Side-chain edits in a minibinder for a DUF2190 family protein

The target was a DUF2190 family protein from Lachnospiraceae.

Target sequence: MKRELYNNVKLIPGGTAVAIDRSGFLSAIVAASVTTAADGQKVAFSVTHCDTQDGEFVAVDDDHIGIDGPLREAAVKTGDMLNVDIDLLGCKQYIKITPTTEATVVYAVVLGDPAQAPV

Starting binder sequence: GYSKKEQKKIKKEVYKHFDEMSKVNEELKELVRKGKLSKKIKKRLKREMKYLVSKIAQLAVSLAEYDPEFVEKTQKLLQKQLKEFDRNIN

All structures were computed, and all effects on binding were predicted from them rather than measured.

The first variant, A60Y + D86I, was predicted to impair binding relative to the starting binder, which remained the template for further edits. A60, in binder helix 2, had grazed target L11, while D86, in helix 3, had rested against target Y6. Neither replacement could be placed reliably, and their effects could not be separated.

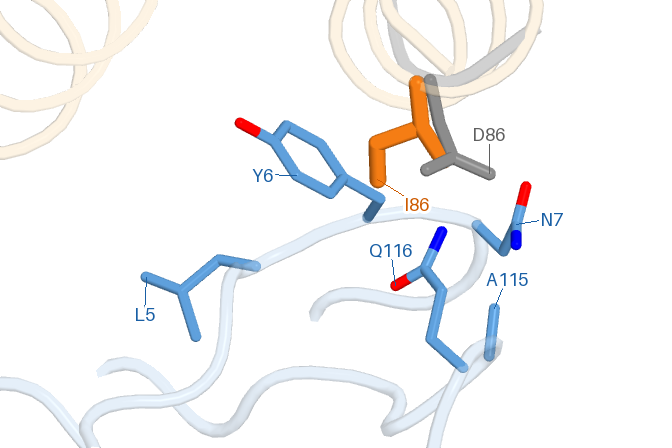
D86I, overlaid on the template's pose near target L5, Y6 and N7, with the old side chain gray, the new one orange and target residues blue. Dashes in these pictures mark polar contacts in a single prediction; the text counts only contacts that most of the models share.

With A57W + N90L, the modelled interface deteriorated. Binder A57, in helix 2, had lightly touched target L11, A31, A108 and V110, whereas the binder's terminal N90 had no lasting contact. The new side chains had uncertain positions, but tryptophan may have been too bulky for so enclosed a site.

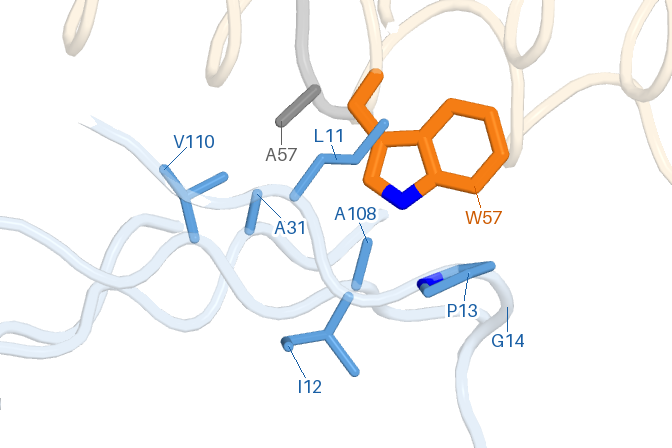
A57W among target L11, A31, A108 and V110.

A60L alone made the modelled interaction weaker. The alanine had only brushed target L11, and no dependable position emerged for leucine. Together with the tyrosine variant, this suggested that there was little room for a larger side chain at binder position 60.

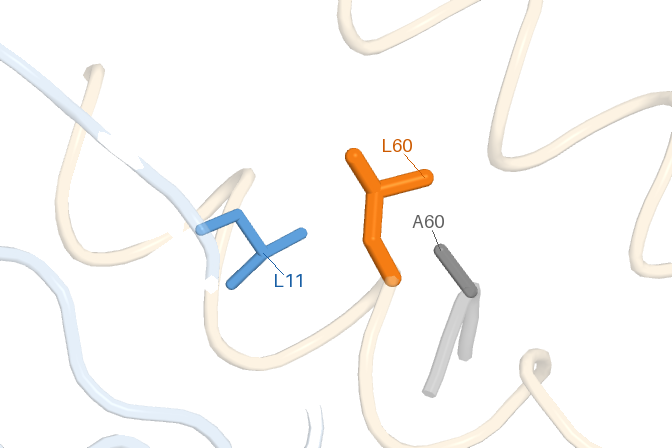
A60L beside target L11.

V61A + L82V improved the modelled interface and became the template. In helix 2, binder position 61 exchanged its contact with target P13 for V106 and Y107 while keeping A108. In helix 3, position 82 kept target Y6 but lost V9, and elsewhere binder Q58 gained a hydrogen bond to target N83. The smaller side chains may have let the helices settle differently, although neither edit could be credited alone.

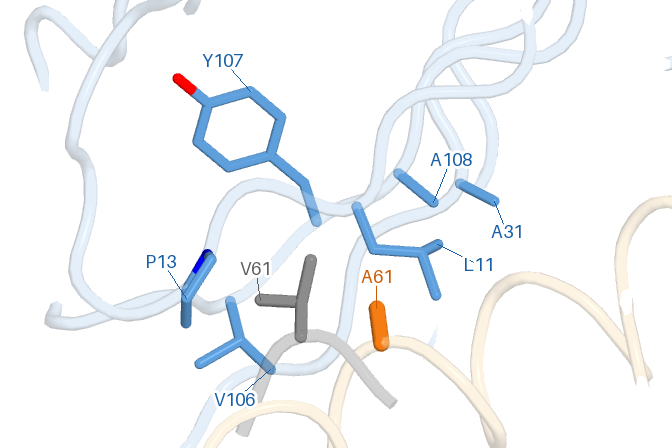
V61A near target P13, V106, Y107 and A108.

Q58L was predicted to improve binding and was carried forward. The glutamine, in helix 2, had touched target A31 and M81 and formed hydrogen bonds to target N83 and the backbone of target L82. Leucine gave up those bonds, kept the other contacts and added target A32, V106 and Y107. The binder also shifted: its A61 moved from target Y107 and A108 toward P13, and its K83 met target N7. Covering this largely nonpolar strand surface was apparently worth more than the hydrogen bonds, which carry the cost of stripping water from polar groups.

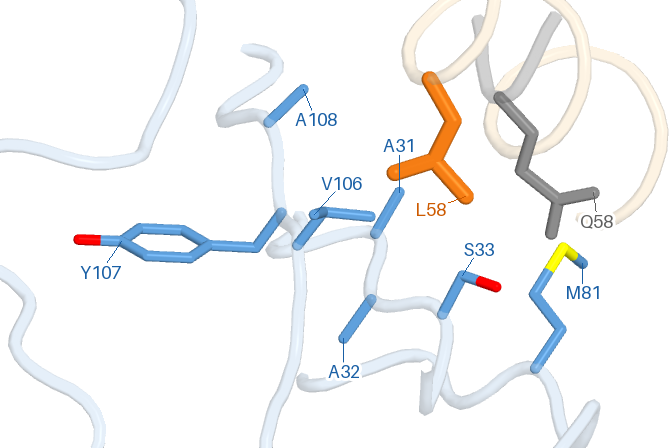
Q58L with target A31, A32, M81, V106 and Y107.

The L58M variant was less likely to bind, by the model. Methionine retained target A31, A32 and M81 and reached S33, but lost V106 and Y107. Both side chains are hydrophobic, so the difference probably lay in shape, with branched leucine bridging the strands better.

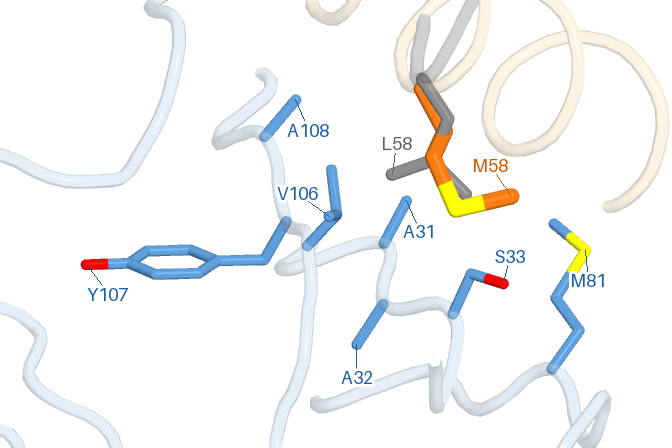
L58M near target A31, S33, M81, V106 and Y107.

On introducing S54F + D86V, the modelled interaction became much weaker. Binder S54, in helix 2, had formed a hydrogen bond with target N83, and binder D86 had lain against target Y6. A phenylalanine side chain cannot make that bond and needs far more room. However, the model left both new residues unsettled, and either could have caused the decline.

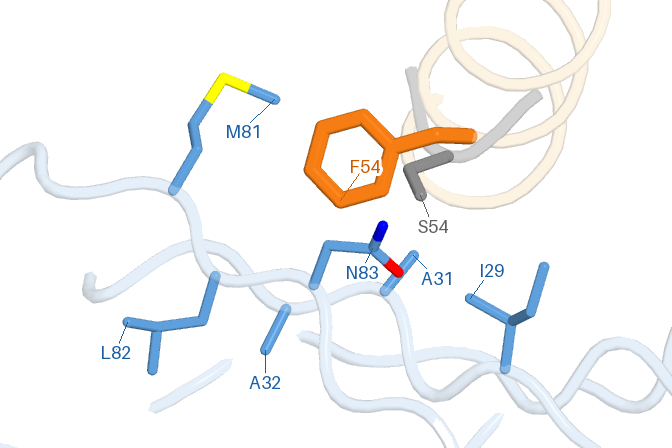
S54F near target I29, A31, M81 and N83.

V82L made the modelled interaction stronger, and the original leucine rejoined the template. Both valine and leucine contacted target Y6. Elsewhere, binder V71 gained contact with target L11, while binder Q79 lost a hydrogen bond to the backbone of target V9. The longer side chain may have filled the space beside the tyrosine better, though the contacts gave no clear explanation.

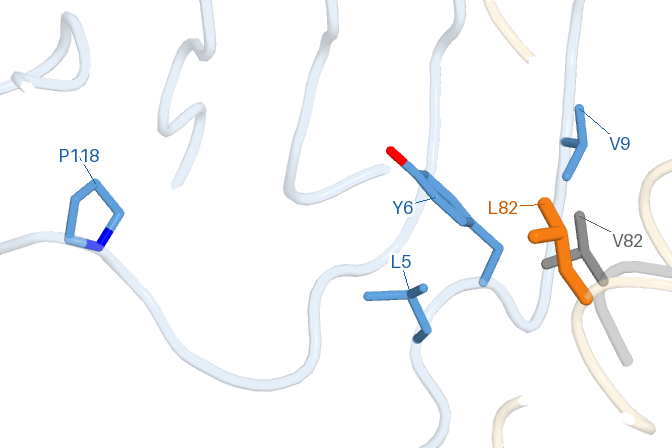
V82L beside target L5, Y6 and V9.

V53S + D86I was predicted to impair binding severely. In helix 2, binder V53 had made a hydrophobic contact with target V110, whereas serine found no steady partner. Binder D86 had sat close to the like-charged target E4, and isoleucine instead met target L5, Y6 and N7. Any relief of repulsion was apparently outweighed by the loss of the valine, the aspartate or both.

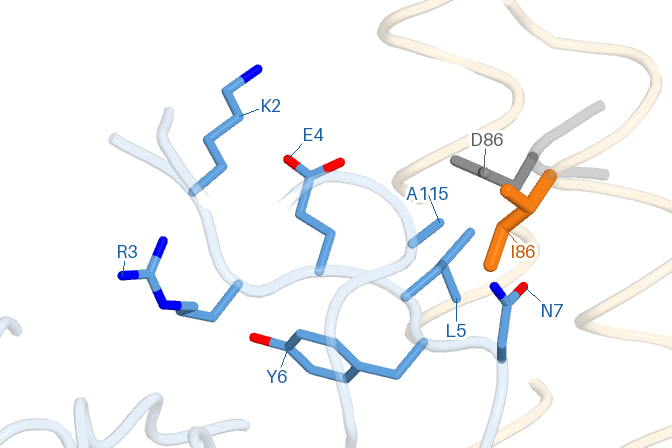
D86I alongside target E4, L5, Y6 and N7.

The modelled interface deteriorated sharply with Q75L + D86N. Binder Q75, in helix 3, had touched target K10 and L11 and formed a hydrogen bond to the L11 backbone. Leucine met target V9 and L11 without that bond. Asparagine exchanged target E4 for contacts with L5 and A115 and hydrogen bonds to N7 and the Y6 backbone. Binder V71 also lost target L11, while binder K50 gained packing against target D85. Leaving a strand's backbone group without its partner was a plausible cost, but was not tested in isolation.

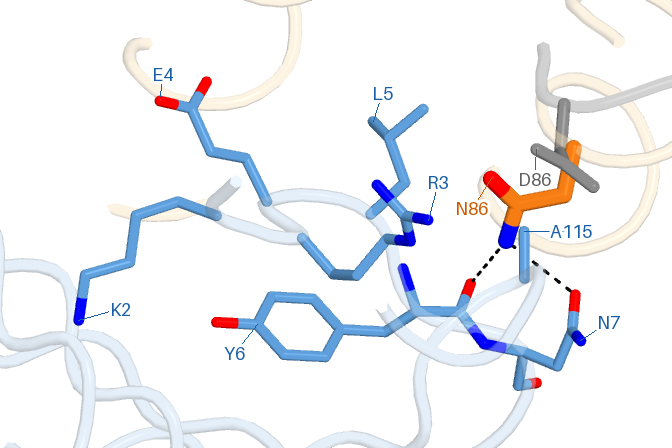
D86N with target E4, L5, Y6, N7 and A115.

Repeated on the template that now carried L82, L58M again weakened the modelled interaction. Methionine touched target A31, A32 and S33, this time losing M81 as well as V106 and Y107. The preference for leucine therefore held in both backgrounds.

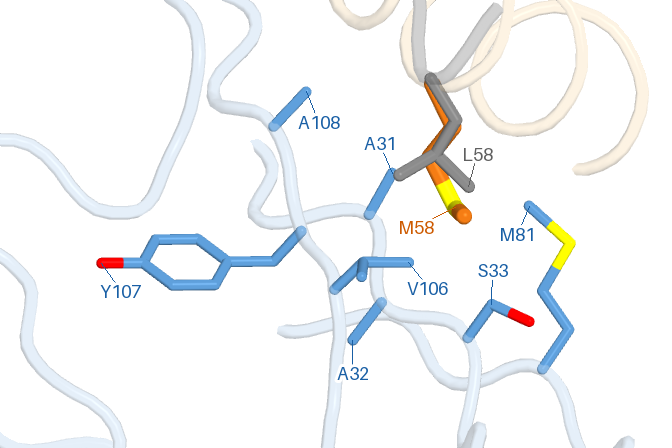
L58M among target A31, A32, S33, M81 and V106.

The K46R + A61V variant was more likely to bind, by the model, and became the template. In helix 2, binder K46 had lacked a stable partner, and arginine only skimmed target V119. The restored valine kept alanine's contact with target P13 and added L11 and A108. This fuller hydrophobic packing seemed the likelier source of the gain, although the edits were not separated. Alanine had earlier been part of a favorable pair, so the best size at position 61 may have depended on neighbors such as binder L58.

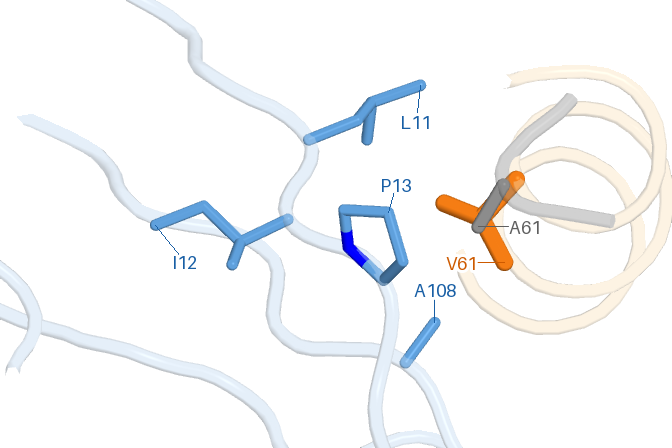
A61V beside target L11, P13 and A108.

With A57L + R87L, the modelled interaction grew far weaker. Binder A57 had been just within reach of target L11, A108 and V110, while R87, in binder helix 3, had no persistent contact. Neither leucine could be located with confidence. As with tryptophan, crowding at position 57 was a reasonable inference.

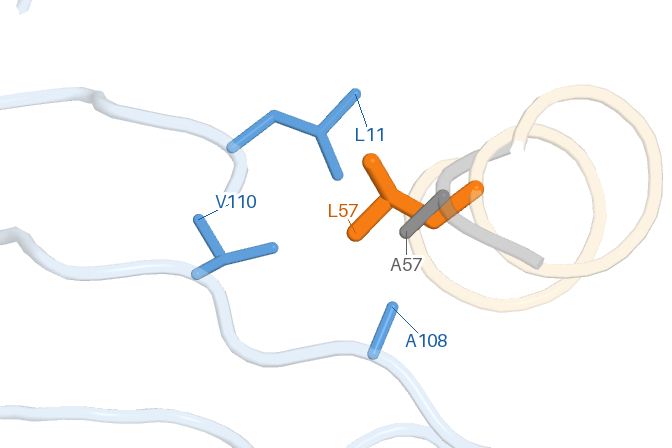
A57L near target L11, A108 and V110.

Q75E left the modelled interface about as favorable as before, and the template kept glutamine. Glutamate preserved the contacts with target K10 and L11 and the hydrogen bond to the L11 backbone, and added V9. Binder D86 also gained contact with target R3. Similar shape and a retained hydrogen bond seemed to matter more here than charge.

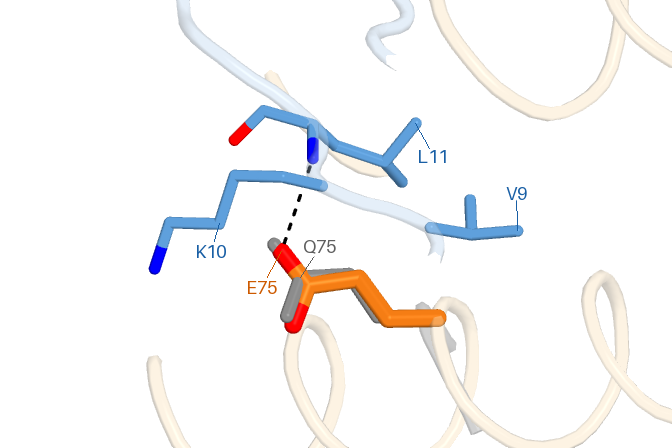
Q75E alongside target V9, K10 and L11.

A57L + L58I was predicted to impair binding greatly. Binder A57 had lightly met target L11, A108 and V110, and binder L58 had spanned target A31, A32, M81, V106 and Y107. The model gave no trustworthy arrangement for the replacements. The result fitted a size limit at position 57 and left the effect of isoleucine itself unknown.

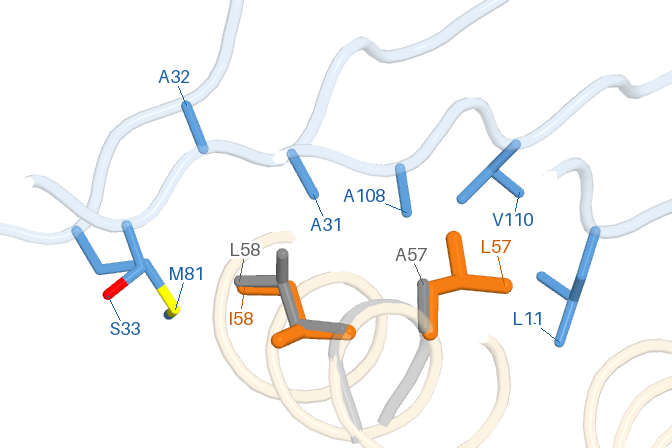
A57L + L58I, overlaid on the template's pose near target L11, A31, M81, A108 and V110.

The Q75Y + D86L variant was far less likely to bind, by the model. It removed the glutamine bonded to the backbone of target L11 and the aspartate that now lay against target L5 and Y6. Where the new side chains sat was uncertain, so their contacts could not explain the loss.

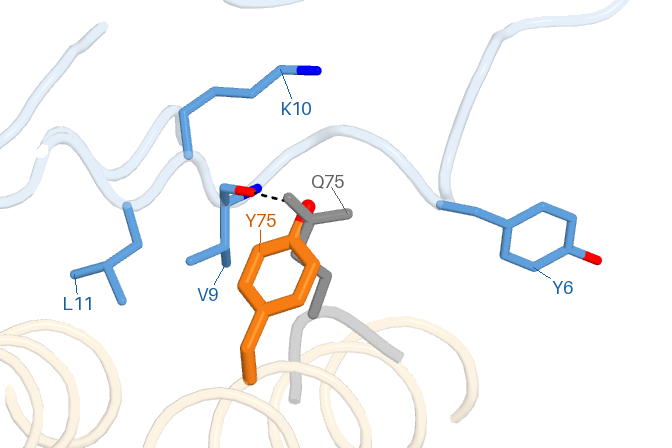
Q75Y near target Y6, V9, K10 and L11.

Q75M + D86Y caused a large deterioration in the modelled interface. Methionine touched target V9, K10 and L11 but lacked glutamine's backbone hydrogen bond, while tyrosine kept target L5 and Y6 and added E4. Binder R46 gained a salt bridge to target E4, and binder T74 lost target L11. The missing hydrogen bond again offered an explanation, though replacing D86 could equally have contributed.

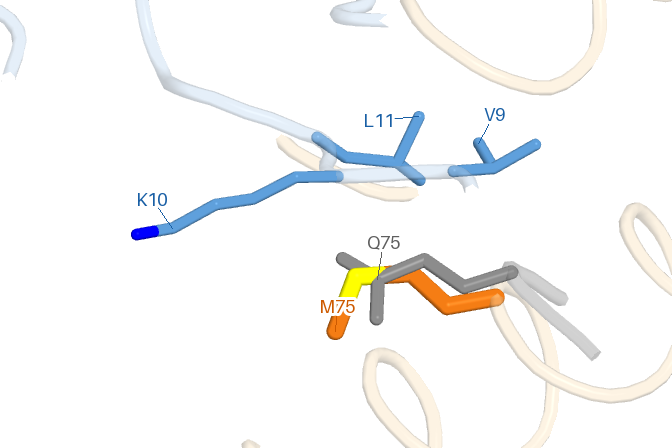
Q75M beside target V9, K10 and L11.

The best design was the template produced by K46R + A61V. Its interface was modelled with confidence, and its predicted binding was far better than that of the starting binder. Because positions 61 and 82 had returned to their original residues, it differed from the start only by K46R + Q58L.

Final binder sequence: GYSKKEQKKIKKEVYKHFDEMSKVNEELKELVRKGKLSKKIKKRLRREMKYLVSKIALLAVSLAEYDPEFVEKTQKLLQKQLKEFDRNIN

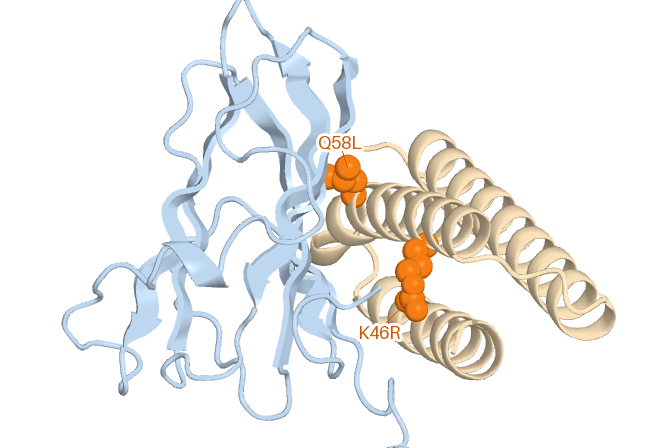
The final complex, with the target pale blue, the binder pale orange and the side chains changed by K46R + Q58L as orange spheres.

Overall, the predictions favored a binder that laid closely fitting hydrophobic side chains from helix 2 across the target's strands. Leucine at binder position 58 was preferred to glutamine or methionine, flanked by V53 against target V110 and by V61 against target L11, P13 and A108. In helix 3, leucine was preferred to valine at position 82, beside target Y6. The best design also kept polar links from binder K50 to target D85, from binder S54 to target N83, and from binder Q75 to the backbone of target L11, where glutamate served about as well.

The predictions argued against enlarging binder A60 and, on the evidence of paired edits only, against bulk at 54 or 57, serine at 53, and hydrophobic or aromatic residues at 75. Every variant that replaced binder D86 also fared worse, always alongside another edit, so aspartate remained the cautious choice there.